Designing a nanobody against an AraC-type domain

The site poses a mixed chemical problem. Its strands and loops present aromatic rings and prolines next to amides, hydroxyls and carboxylates, so a binder must cover the nonpolar surface without leaving buried polar groups unpaired. The target is an AraC-type arabinose-binding/dimerisation domain-containing protein from Bacillota, and the binder is a nanobody.

Target sequence: MVEQIFKLTGGNDKVVEKVILDENLHYMHVIINQSDGFPEHFTNAVVYMTVVRGIVSLKLSDQDYYAYPAGTVLKIPINTKMVLNNFNPETLELILIKAPPPAELPE

Starting nanobody: DVQLVESGGGLVQAGGSLRLSCAASGFTINDYFMYWGRQAPGKGREWVSGISPGIGKTAYAKSVKGRFTISRDNAKNTLYLQMNNLKPEDTALYYCARVSPGSPGRFYWGQGTQVTVSS

Structure prediction before any mutation:
Amino acid sequence: MVEQIFKLTGGNDKVVEKVILDENLHYMHVIINQSDGFPEHFTNAVVYMTVVRGIVSLKLSDQDYYAYPAGTVLKIPINTKMVLNNFNPETLELILIKAPPPAELPE
Amino acid sequence: DVQLVESGGGLVQAGGSLRLSCAASGFTINDYFMYWGRQAPGKGREWVSGISPGIGKTAYAKSVKGRFTISRDNAKNTLYLQMNNLKPEDTALYYCARVSPGSPGRFYWGQGTQVTVSS
């Protein structure tokens, strides 16, 4: 078959999985429960984020928190300060794509 | 004018209880997602509990589940947090928030009320 097939983990249990890591993009799948999230960090690539289920609460750059429901797609610039949380009882499920993917640091 | 005013904080011994209030004005609390959050010294803001509009589905952070109870009185337009079996790690500035439905939903935070739990 000419296509490659990848299967996302289902259910409601916490998942952070790297589904596709190639020269064109990094495709991430995240499932998180209430009160979980990612602490303050800076994006290392342009991030295209799709909210598949639930509501994500994001603090971006010097903005306050905003809530983004399922069906929302965000394009987040590189080097953006980000805090990401699930403040709701429903399961939060996200697809995050970094395109172009982050460059390797020279050594 | 949208306002959220927290009260009921104070100093309490470990194992004790406090009831926080959040008086809301300028909107009807039953129409919005309402939350309690807290911020301990040197830490980021932590979500504590939430209640959904209308039917009032509740959710709790793992660290407080079974000890804290969120509720509201729609006639008084007031949100409550009953905190039982308090621990020193519950010491924080506690504040309520309104989140508007929408894409994106906007957070409106109160000023906070201090809770200090002594060992």
């Amino acid at each position: 078959m000419v296509e490659q097939i990848f299967k996302l983990t289902g259910g409601n249990d916490k998942v952070v999985e790297k589904v596709i890591l190639d020269e064109n993009l990094h495709y991430m799948h995240v499932i998180i429960n209430q009160s979980d999230g990612f602490p303050e960090h800076f994006t290392n690539a342009v991030v295209y984020m799709t909210v598949v289920r639930g509501i994500v609460s994001l603090k971006l750059s010097d903005q306050d928190y905003y809530a983004y429901p399922a069906g929302t797609v965000l394009k987040i610039p590189i080097n953006t300060k980000m805090v990401l949380n699930n403040f709701n009882p429903e399961t939060l499920e996200l697809i995050l794509i970094k395109a172009p993917p982050p460059a390797e640091l020279p050594e | 004018d949208v306002q959220l005013v927290e009260s009921g904080g104070g100093l309490v011994q470990a194992g004790g209880s406090l009831r926080l209030s959040c008086a809301a004005s300028g909107f009807t609390i039953n129409d919005y997602f309402m939350y309690w959050g807290r911020q301990a010294p040197g830490k980021g803001r932590e979500w504590v509990s939430g209640i959904s509009p209308g039917i009032g589905k509740t959710a709790y952070a793992k660290s407080v589940k079974g000890r804290f109870t969120i509720s509201r009185d729609n006639a008084k337009n007031t949100l409550y947090l009953q905190m039982n079996n308090l621990k020193p790690e519950d010491t924080a500035l506690y504040y309520c928030a309104r989140v508007s439905p929408g894409s994106p939903g906007r957070f409106y935070w109160g000023q906070g009320t201090q809770v200090t739990v002594s060992s």

All structures and outcomes here are computed, and none has been tested experimentally. Residues are numbered sequentially along each chain, not by an antibody scheme. Every change is in the binder, and each mutant is compared with the parent sequence, the best design so far, which only a beneficial mutant replaces.

1. Problem: In CDR3, Gly102 grazes target Ala67 and Pro69, Pro104 rests on target Tyr66 and Tyr68, and Phe107 covers target Tyr65, Tyr66 and Ala67. What follows from changing glycine 102 to serine, proline 104 to alanine and phenylalanine 107 to tyrosine? Solution: The mutant is predicted to be neutral. Tyr107 keeps the ring's contacts, reaches target Phe87 and hydrogen-bonds to target Ser57, but Ala104 loses target Tyr66 and binder Ser103 loses its contacts. Gains and losses may cancel.

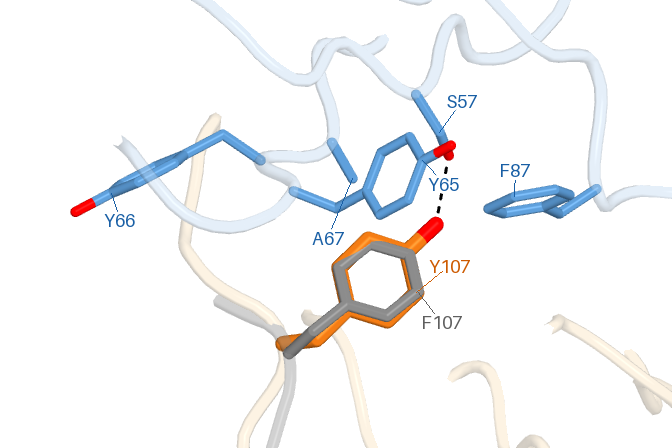
Phenylalanine 107 (gray) to tyrosine (orange), with target Ser57, Tyr65, Tyr66, Ala67 and Phe87 (blue). Only one of the repeated predictions is pictured each time, with dashes for its possible hydrogen bonds; the text follows the consensus of the predictions, so the two can differ.

2. Problem: Thr58 in CDR2 brushes target Pro89, while Phe107 lies across target Tyr65 through Ala67. How does changing threonine 58 to valine and phenylalanine 107 to leucine fare? Solution: The pair is predicted to be deleterious. No reliable binding geometry emerges. Leucine may be a poor substitute for a flat ring, though neither change is isolated.

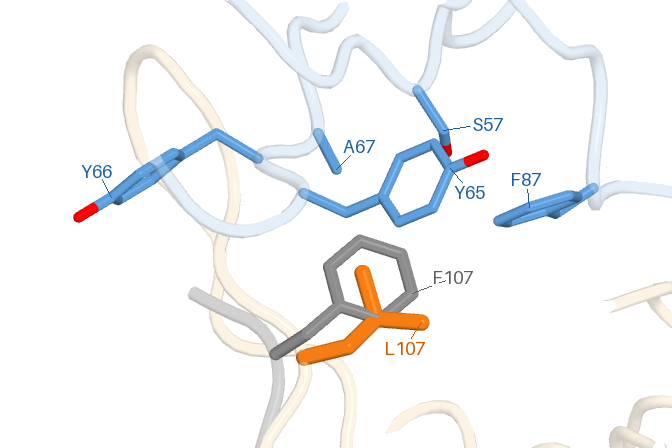
Phenylalanine 107 to leucine, overlaid on the parent's pose near target Tyr65, Tyr66 and Ala67.

3. Problem: Tyr35 in CDR1 hydrogen-bonds to target Asn88, and Arg106 in CDR3 leans on target Tyr66. What if we change tyrosine 35 to proline and arginine 106 to asparagine? Solution: The effect is predicted to be deleterious, and the binder's placement becomes uncertain. Proline removes both the phenol and a backbone NH, which could disturb the fold as well as the interface.

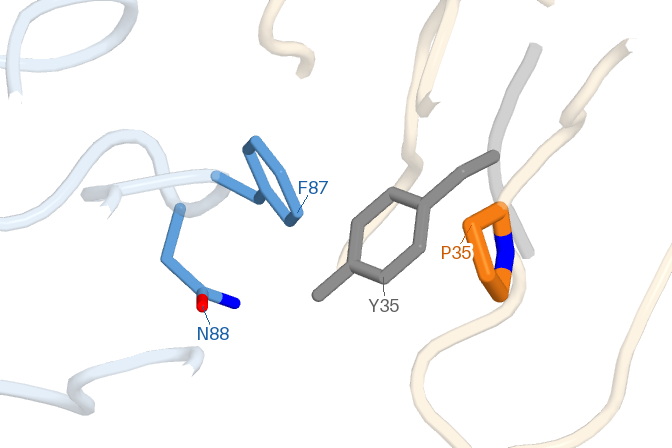
Tyrosine 35 to proline, with target Phe87 and Asn88.

4. Problem: Tyr35 meets target Asn88, and Phe107 meets target Tyr65 through Ala67. What comes of changing tyrosine 35 to leucine and phenylalanine 107 to valine? Solution: This mutant is predicted to be deleterious, with no dependable model of the complex. Both replacements are nonpolar, suggesting that hydrophobicity is insufficient in at least one position.

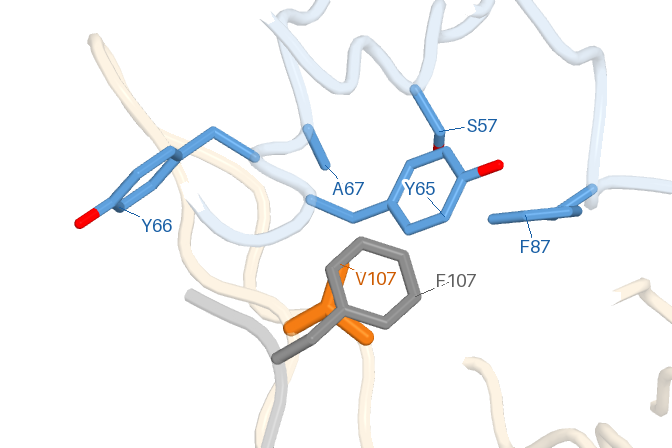
Phenylalanine 107 to valine, with target Tyr65, Tyr66 and Ala67.

5. Problem: Pro104 and Arg106 touch target Tyr66, and between them Gly105 makes a backbone-to-backbone hydrogen bond with target Ala67. What happens on changing proline 104 to methionine, glycine 105 to methionine and arginine 106 to glutamate? Solution: Together they are predicted to be deleterious. The binder cannot be placed reliably, perhaps because replacing proline and glycine reshapes the loop.

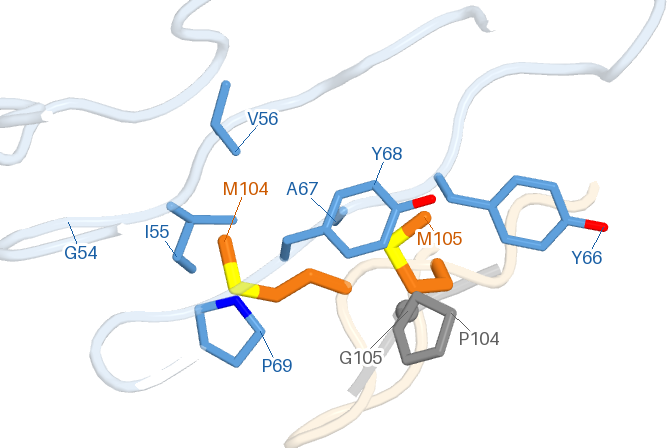
Proline 104 and glycine 105 to methionine, overlaid on the parent's pose near target Tyr66 through Pro69.

6. Problem: Asn30 in CDR1, Gly54 in CDR2 and Ser100 in CDR3 make no lasting target contact. What results from changing asparagine 30 to serine, glycine 54 to lysine and serine 100 to glutamate? Solution: The set is predicted to be neutral. The new residues also stay clear of the target, presumably leaving their charges in water.

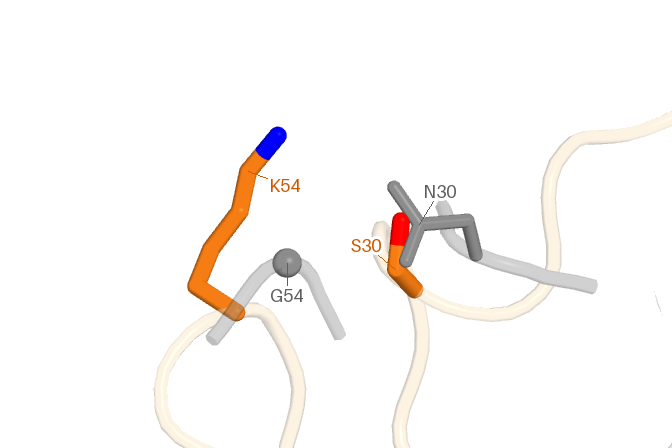
Asparagine 30 to serine and glycine 54 to lysine, with no target residue close enough to draw.

7. Problem: Phe33 in CDR1 only grazes target Asn88. What does changing phenylalanine 33 to tyrosine do? Solution: It is predicted to be strongly beneficial, and the mutant becomes the parent sequence. Tyr33 packs against target Ile55, Asn88 and Glu90 and hydrogen-bonds to that glutamate. Binder Lys62 also gains a backbone hydrogen bond to target Ser35. The added hydroxyl, a good donor to carboxylates, probably anchors the ring where it can pack.

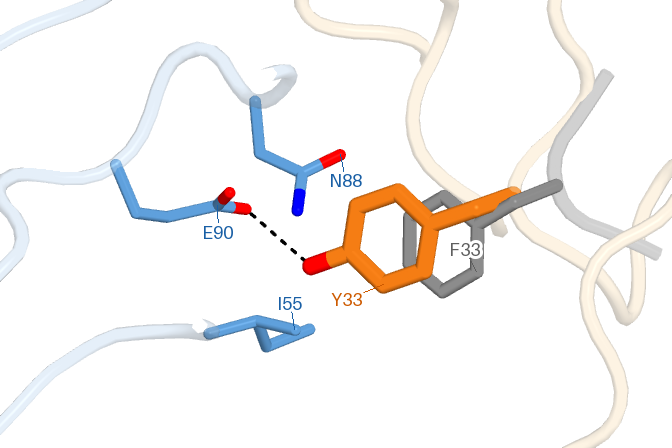
Phenylalanine 33 to tyrosine, with target Ile55, Asn88 and Glu90.

8. Problem: Tyr35 now rests on target Phe87 while bonding to target Asn88. What is the effect of changing tyrosine 35 to leucine alone? Solution: The change is predicted to be strongly deleterious, leaving no trustworthy pose. Leucine has neither ring nor hydroxyl, and their loss is the likely cause.

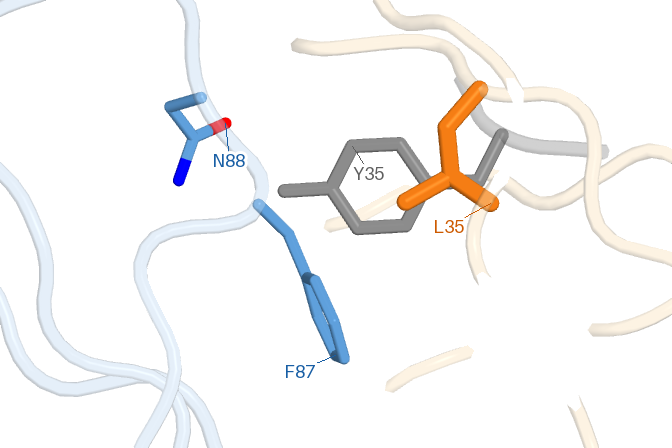
Tyrosine 35 to leucine, with target Phe87 and Asn88.

9. Problem: In CDR3, Val99 brushes target Ala67, while Ser103 touches target Pro69 and hydrogen-bonds to target Thr72. What about changing valine 99 to glycine and serine 103 to lysine? Solution: The result is predicted to be deleterious. Gly99 loses contact, Lys103 only skims the surface, and Pro104 shifts from target Tyr66 to target Pro69. The loop seems less well seated.

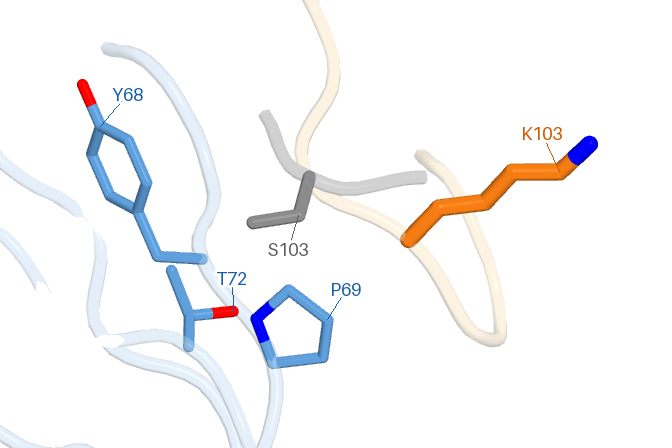
Serine 103 to lysine, with target Tyr68, Pro69 and Thr72.

10. Problem: Tyr33 bonds to target Glu90, Ser103 bonds to target Thr72, and Pro104 lies on target Tyr66 and Tyr68. What if tyrosine 33, serine 103 and proline 104 all change to tryptophan? Solution: The combination is predicted to be strongly deleterious. No convincing complex forms in the model, plausibly because three indoles crowd the site and two bonding hydroxyls disappear.

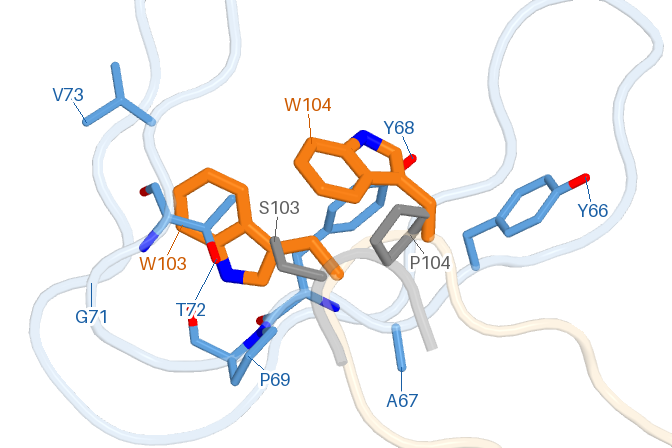
Serine 103 and proline 104 to tryptophan, overlaid on the parent's pose near target Tyr66, Tyr68, Pro69 and Thr72.

11. Problem: The binder's Ile55, in CDR2, has no persistent contact, and Val99 scarcely reaches target Ala67. How does changing isoleucine 55 to threonine and valine 99 to isoleucine fare? Solution: Predicted to be beneficial, the pair is carried forward. Ile99 packs against target Ala67, and binder Ser52 gains a hydrogen bond to target Glu90. The extra carbon may close a gap, though Thr55 could also contribute.

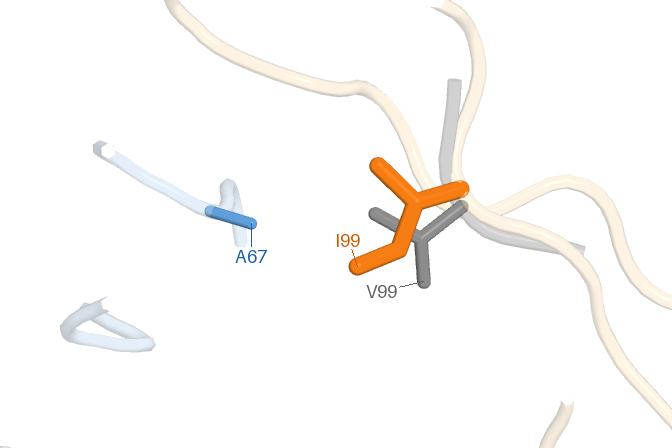
Valine 99 to isoleucine, with target Ala67.

12. Problem: Tyr33 and Tyr35 both pack against target Asn88, hydrogen-bonding to target Glu90 and Asn88 respectively. What follows from changing tyrosine 33 to leucine and tyrosine 35 to threonine? Solution: The mutant is predicted to be strongly deleterious. Both hydrogen bonds and much packing vanish. Binder Lys57 gains a salt bridge to target Glu90, but Lys62 loses one to target Asp36. New contacts apparently cannot repay the loss of two phenols.

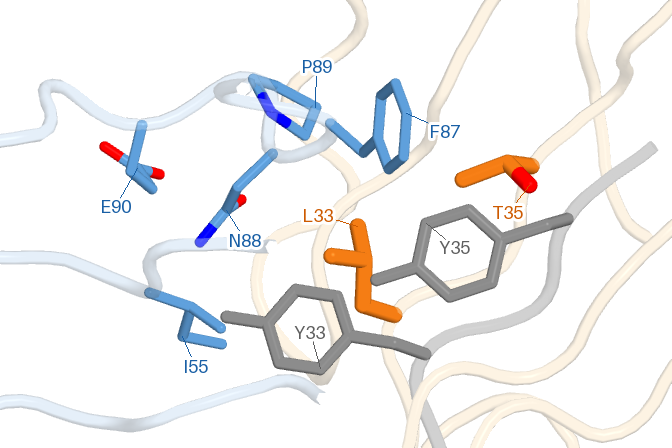
Tyrosine 33 to leucine and tyrosine 35 to threonine, with target Ile55, Phe87, Asn88 and Glu90.

13. Problem: Ile99 touches target Ala67, Ser100 has no steady partner, and Ser103 meets target Pro69 and bonds to target Thr72. What comes of changing isoleucine 99 to leucine, serine 100 to glutamate and serine 103 to proline? Solution: The trio is predicted to be beneficial and enters the parent sequence. Leu99 retains the contact, Glu100 stays free, and Pro103 packs against both target residues without the hydrogen bond. Framework Trp47 now bonds to the backbone of target Phe87, and Thr58 gains a backbone hydrogen bond to target Gln34. Proline may stiffen the loop favorably, although its share is not isolated.

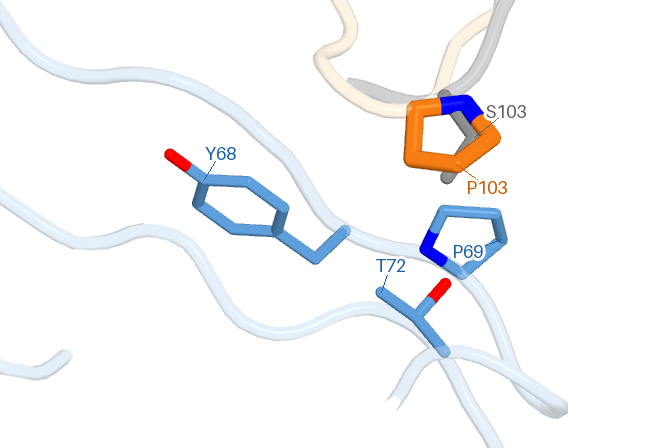
Serine 103 to proline, with target Tyr68, Pro69 and Thr72.

14. Problem: Tyr35 lies against target Phe87 and Asn88, bonding to the latter. What does changing tyrosine 35 to asparagine do? Solution: It is predicted to be deleterious. Asn35 merely grazes target Phe87, Trp47 loses its hydrogen bond, and Phe107 leaves target Tyr66 and Ala67. The amide is polar but probably too short.

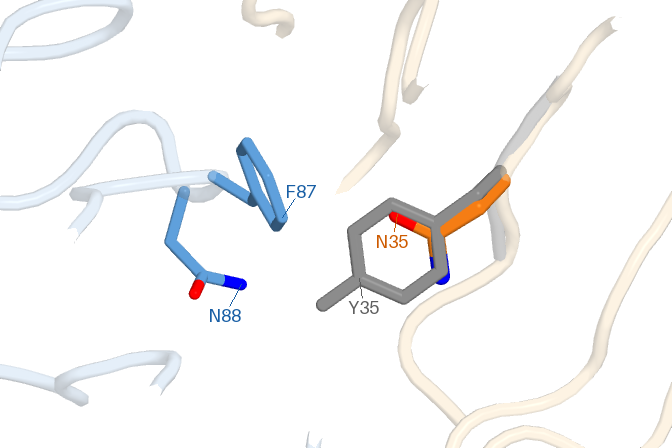
Tyrosine 35 to asparagine, with target Phe87 and Asn88.

15. Problem: Tyr35 bonds to target Asn88, Pro103 covers target Pro69 and Thr72, and Arg106 now hydrogen-bonds to target Tyr66. What if we change tyrosine 35 to phenylalanine, proline 103 to phenylalanine and arginine 106 to lysine? Solution: The effect is predicted to be strongly deleterious. Phe35 and Lys106 keep some packing but neither hydrogen bond, and Phe103 only brushes target Thr72. Any of these losses could matter.

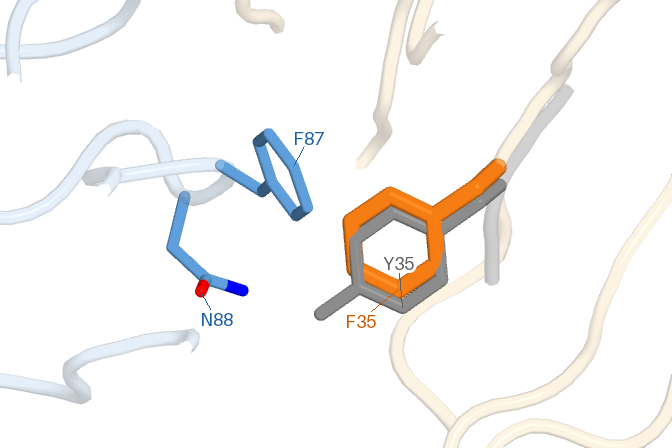
Tyrosine 35 to phenylalanine, with target Phe87 and Asn88.

16. Problem: Ser52 in CDR2 bonds to target Glu90, Leu99 touches target Ala67, and Pro103 covers target Pro69 and Thr72. What results from changing serine 52 to threonine, leucine 99 to histidine and proline 103 to glycine? Solution: Jointly they are predicted to be strongly deleterious. His99 keeps its contact, but Thr52 trades the hydrogen bond for packing against target Pro89, and Gly103 makes only glancing contact. Trp47 and Thr58 lose their hydrogen bonds too, suggesting a wider shift.

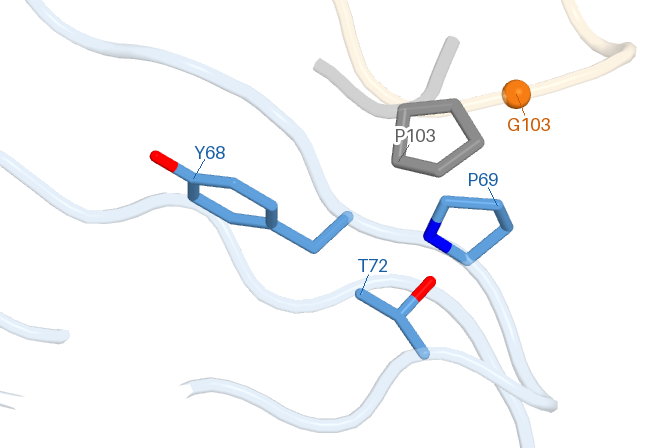
Proline 103 to glycine, with target Tyr68, Pro69 and Thr72.

17. Problem: Gly105 pairs its backbone with that of target Ala67. How does changing glycine 105 to valine fare? Solution: This change is predicted to be strongly deleterious. Val105 keeps the bond and adds packing against target Ala67 and Pro69, yet Pro103 leaves target Thr72, and Trp47 and Arg106 lose hydrogen bonds. The side chain probably acts as a wedge.

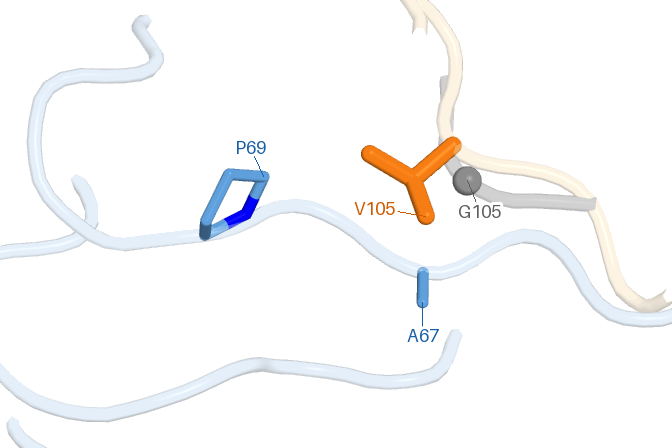
Glycine 105 to valine, with target Ala67 and Pro69.

18. Problem: Ser52 hydrogen-bonds to target Glu90. What happens on changing serine 52 to histidine? Solution: The mutant is predicted to be deleterious. His52 rests on target Pro89 instead, as threonine did. Serine's small size seems to let its hydroxyl line up with the carboxylate.

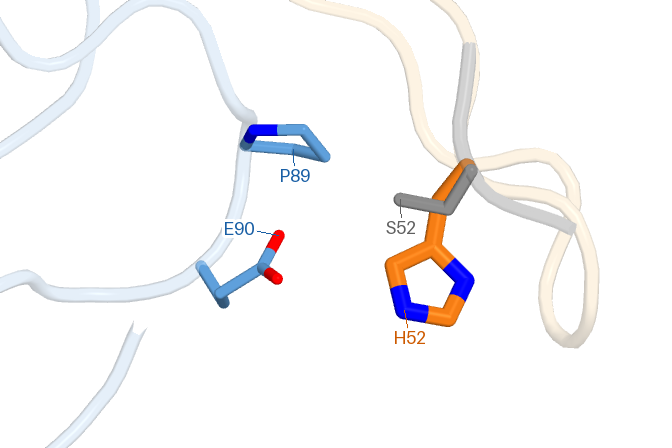
Serine 52 to histidine, with target Pro89 and Glu90.

19. Problem: Asp31 in CDR1 has no lasting contact, while Arg106 packs against and bonds to target Tyr66. What follows from changing aspartate 31 to threonine and arginine 106 to proline? Solution: The pair is predicted to be strongly deleterious. Thr31 stays clear, and Pro106 keeps only the packing. Binder Lys62 gains contact with target Ser35, but Trp47, Ser52 and Thr58 lose hydrogen bonds. Proline may bend CDR3 and tilt the binder.

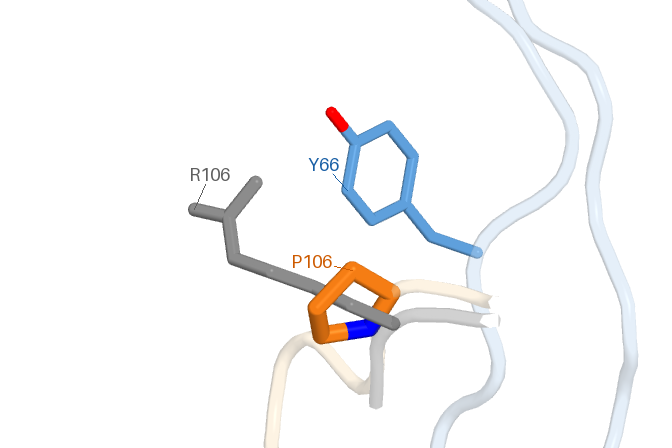
Arginine 106 to proline, with target Tyr66.

The best design is mutant 13, predicted to be far better than the start. It carries phenylalanine 33 to tyrosine, isoleucine 55 to threonine, valine 99 to leucine, serine 100 to glutamate and serine 103 to proline.

Final sequence: DVQLVESGGGLVQAGGSLRLSCAASGFTINDYYMYWGRQAPGKGREWVSGISPGTGKTAYAKSVKGRFTISRDNAKNTLYLQMNNLKPEDTALYYCARLEPGPPGRFYWGQGTQVTVSS

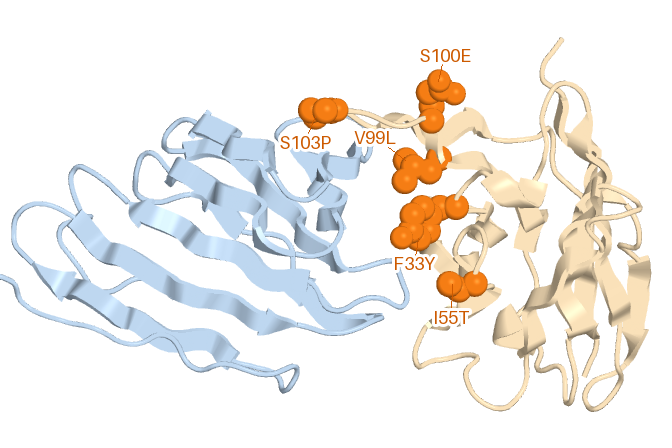
The final complex, with the target pale blue, the binder pale orange and side chains that differ from the start as orange spheres.

The predictions favor a binder that holds two patches. At the target loop from Phe87 to Glu90, they favor tyrosines at binder positions 33 and 35, each packing and hydrogen-bonding, with a small serine at 52 and support from Trp47. Along target Tyr65 to Thr72, they favor leucine or isoleucine at binder position 99, prolines at 103 and 104, glycine at 105, arginine at 106 and an aromatic ring at 107, although within CDR3 only the glycine is tested alone. Binder positions 30, 54 and 100 appear tolerant. The predictions argue against replacing either tyrosine, enlarging residue 52 or 105, and loading the CDR3 tip with bulky side chains.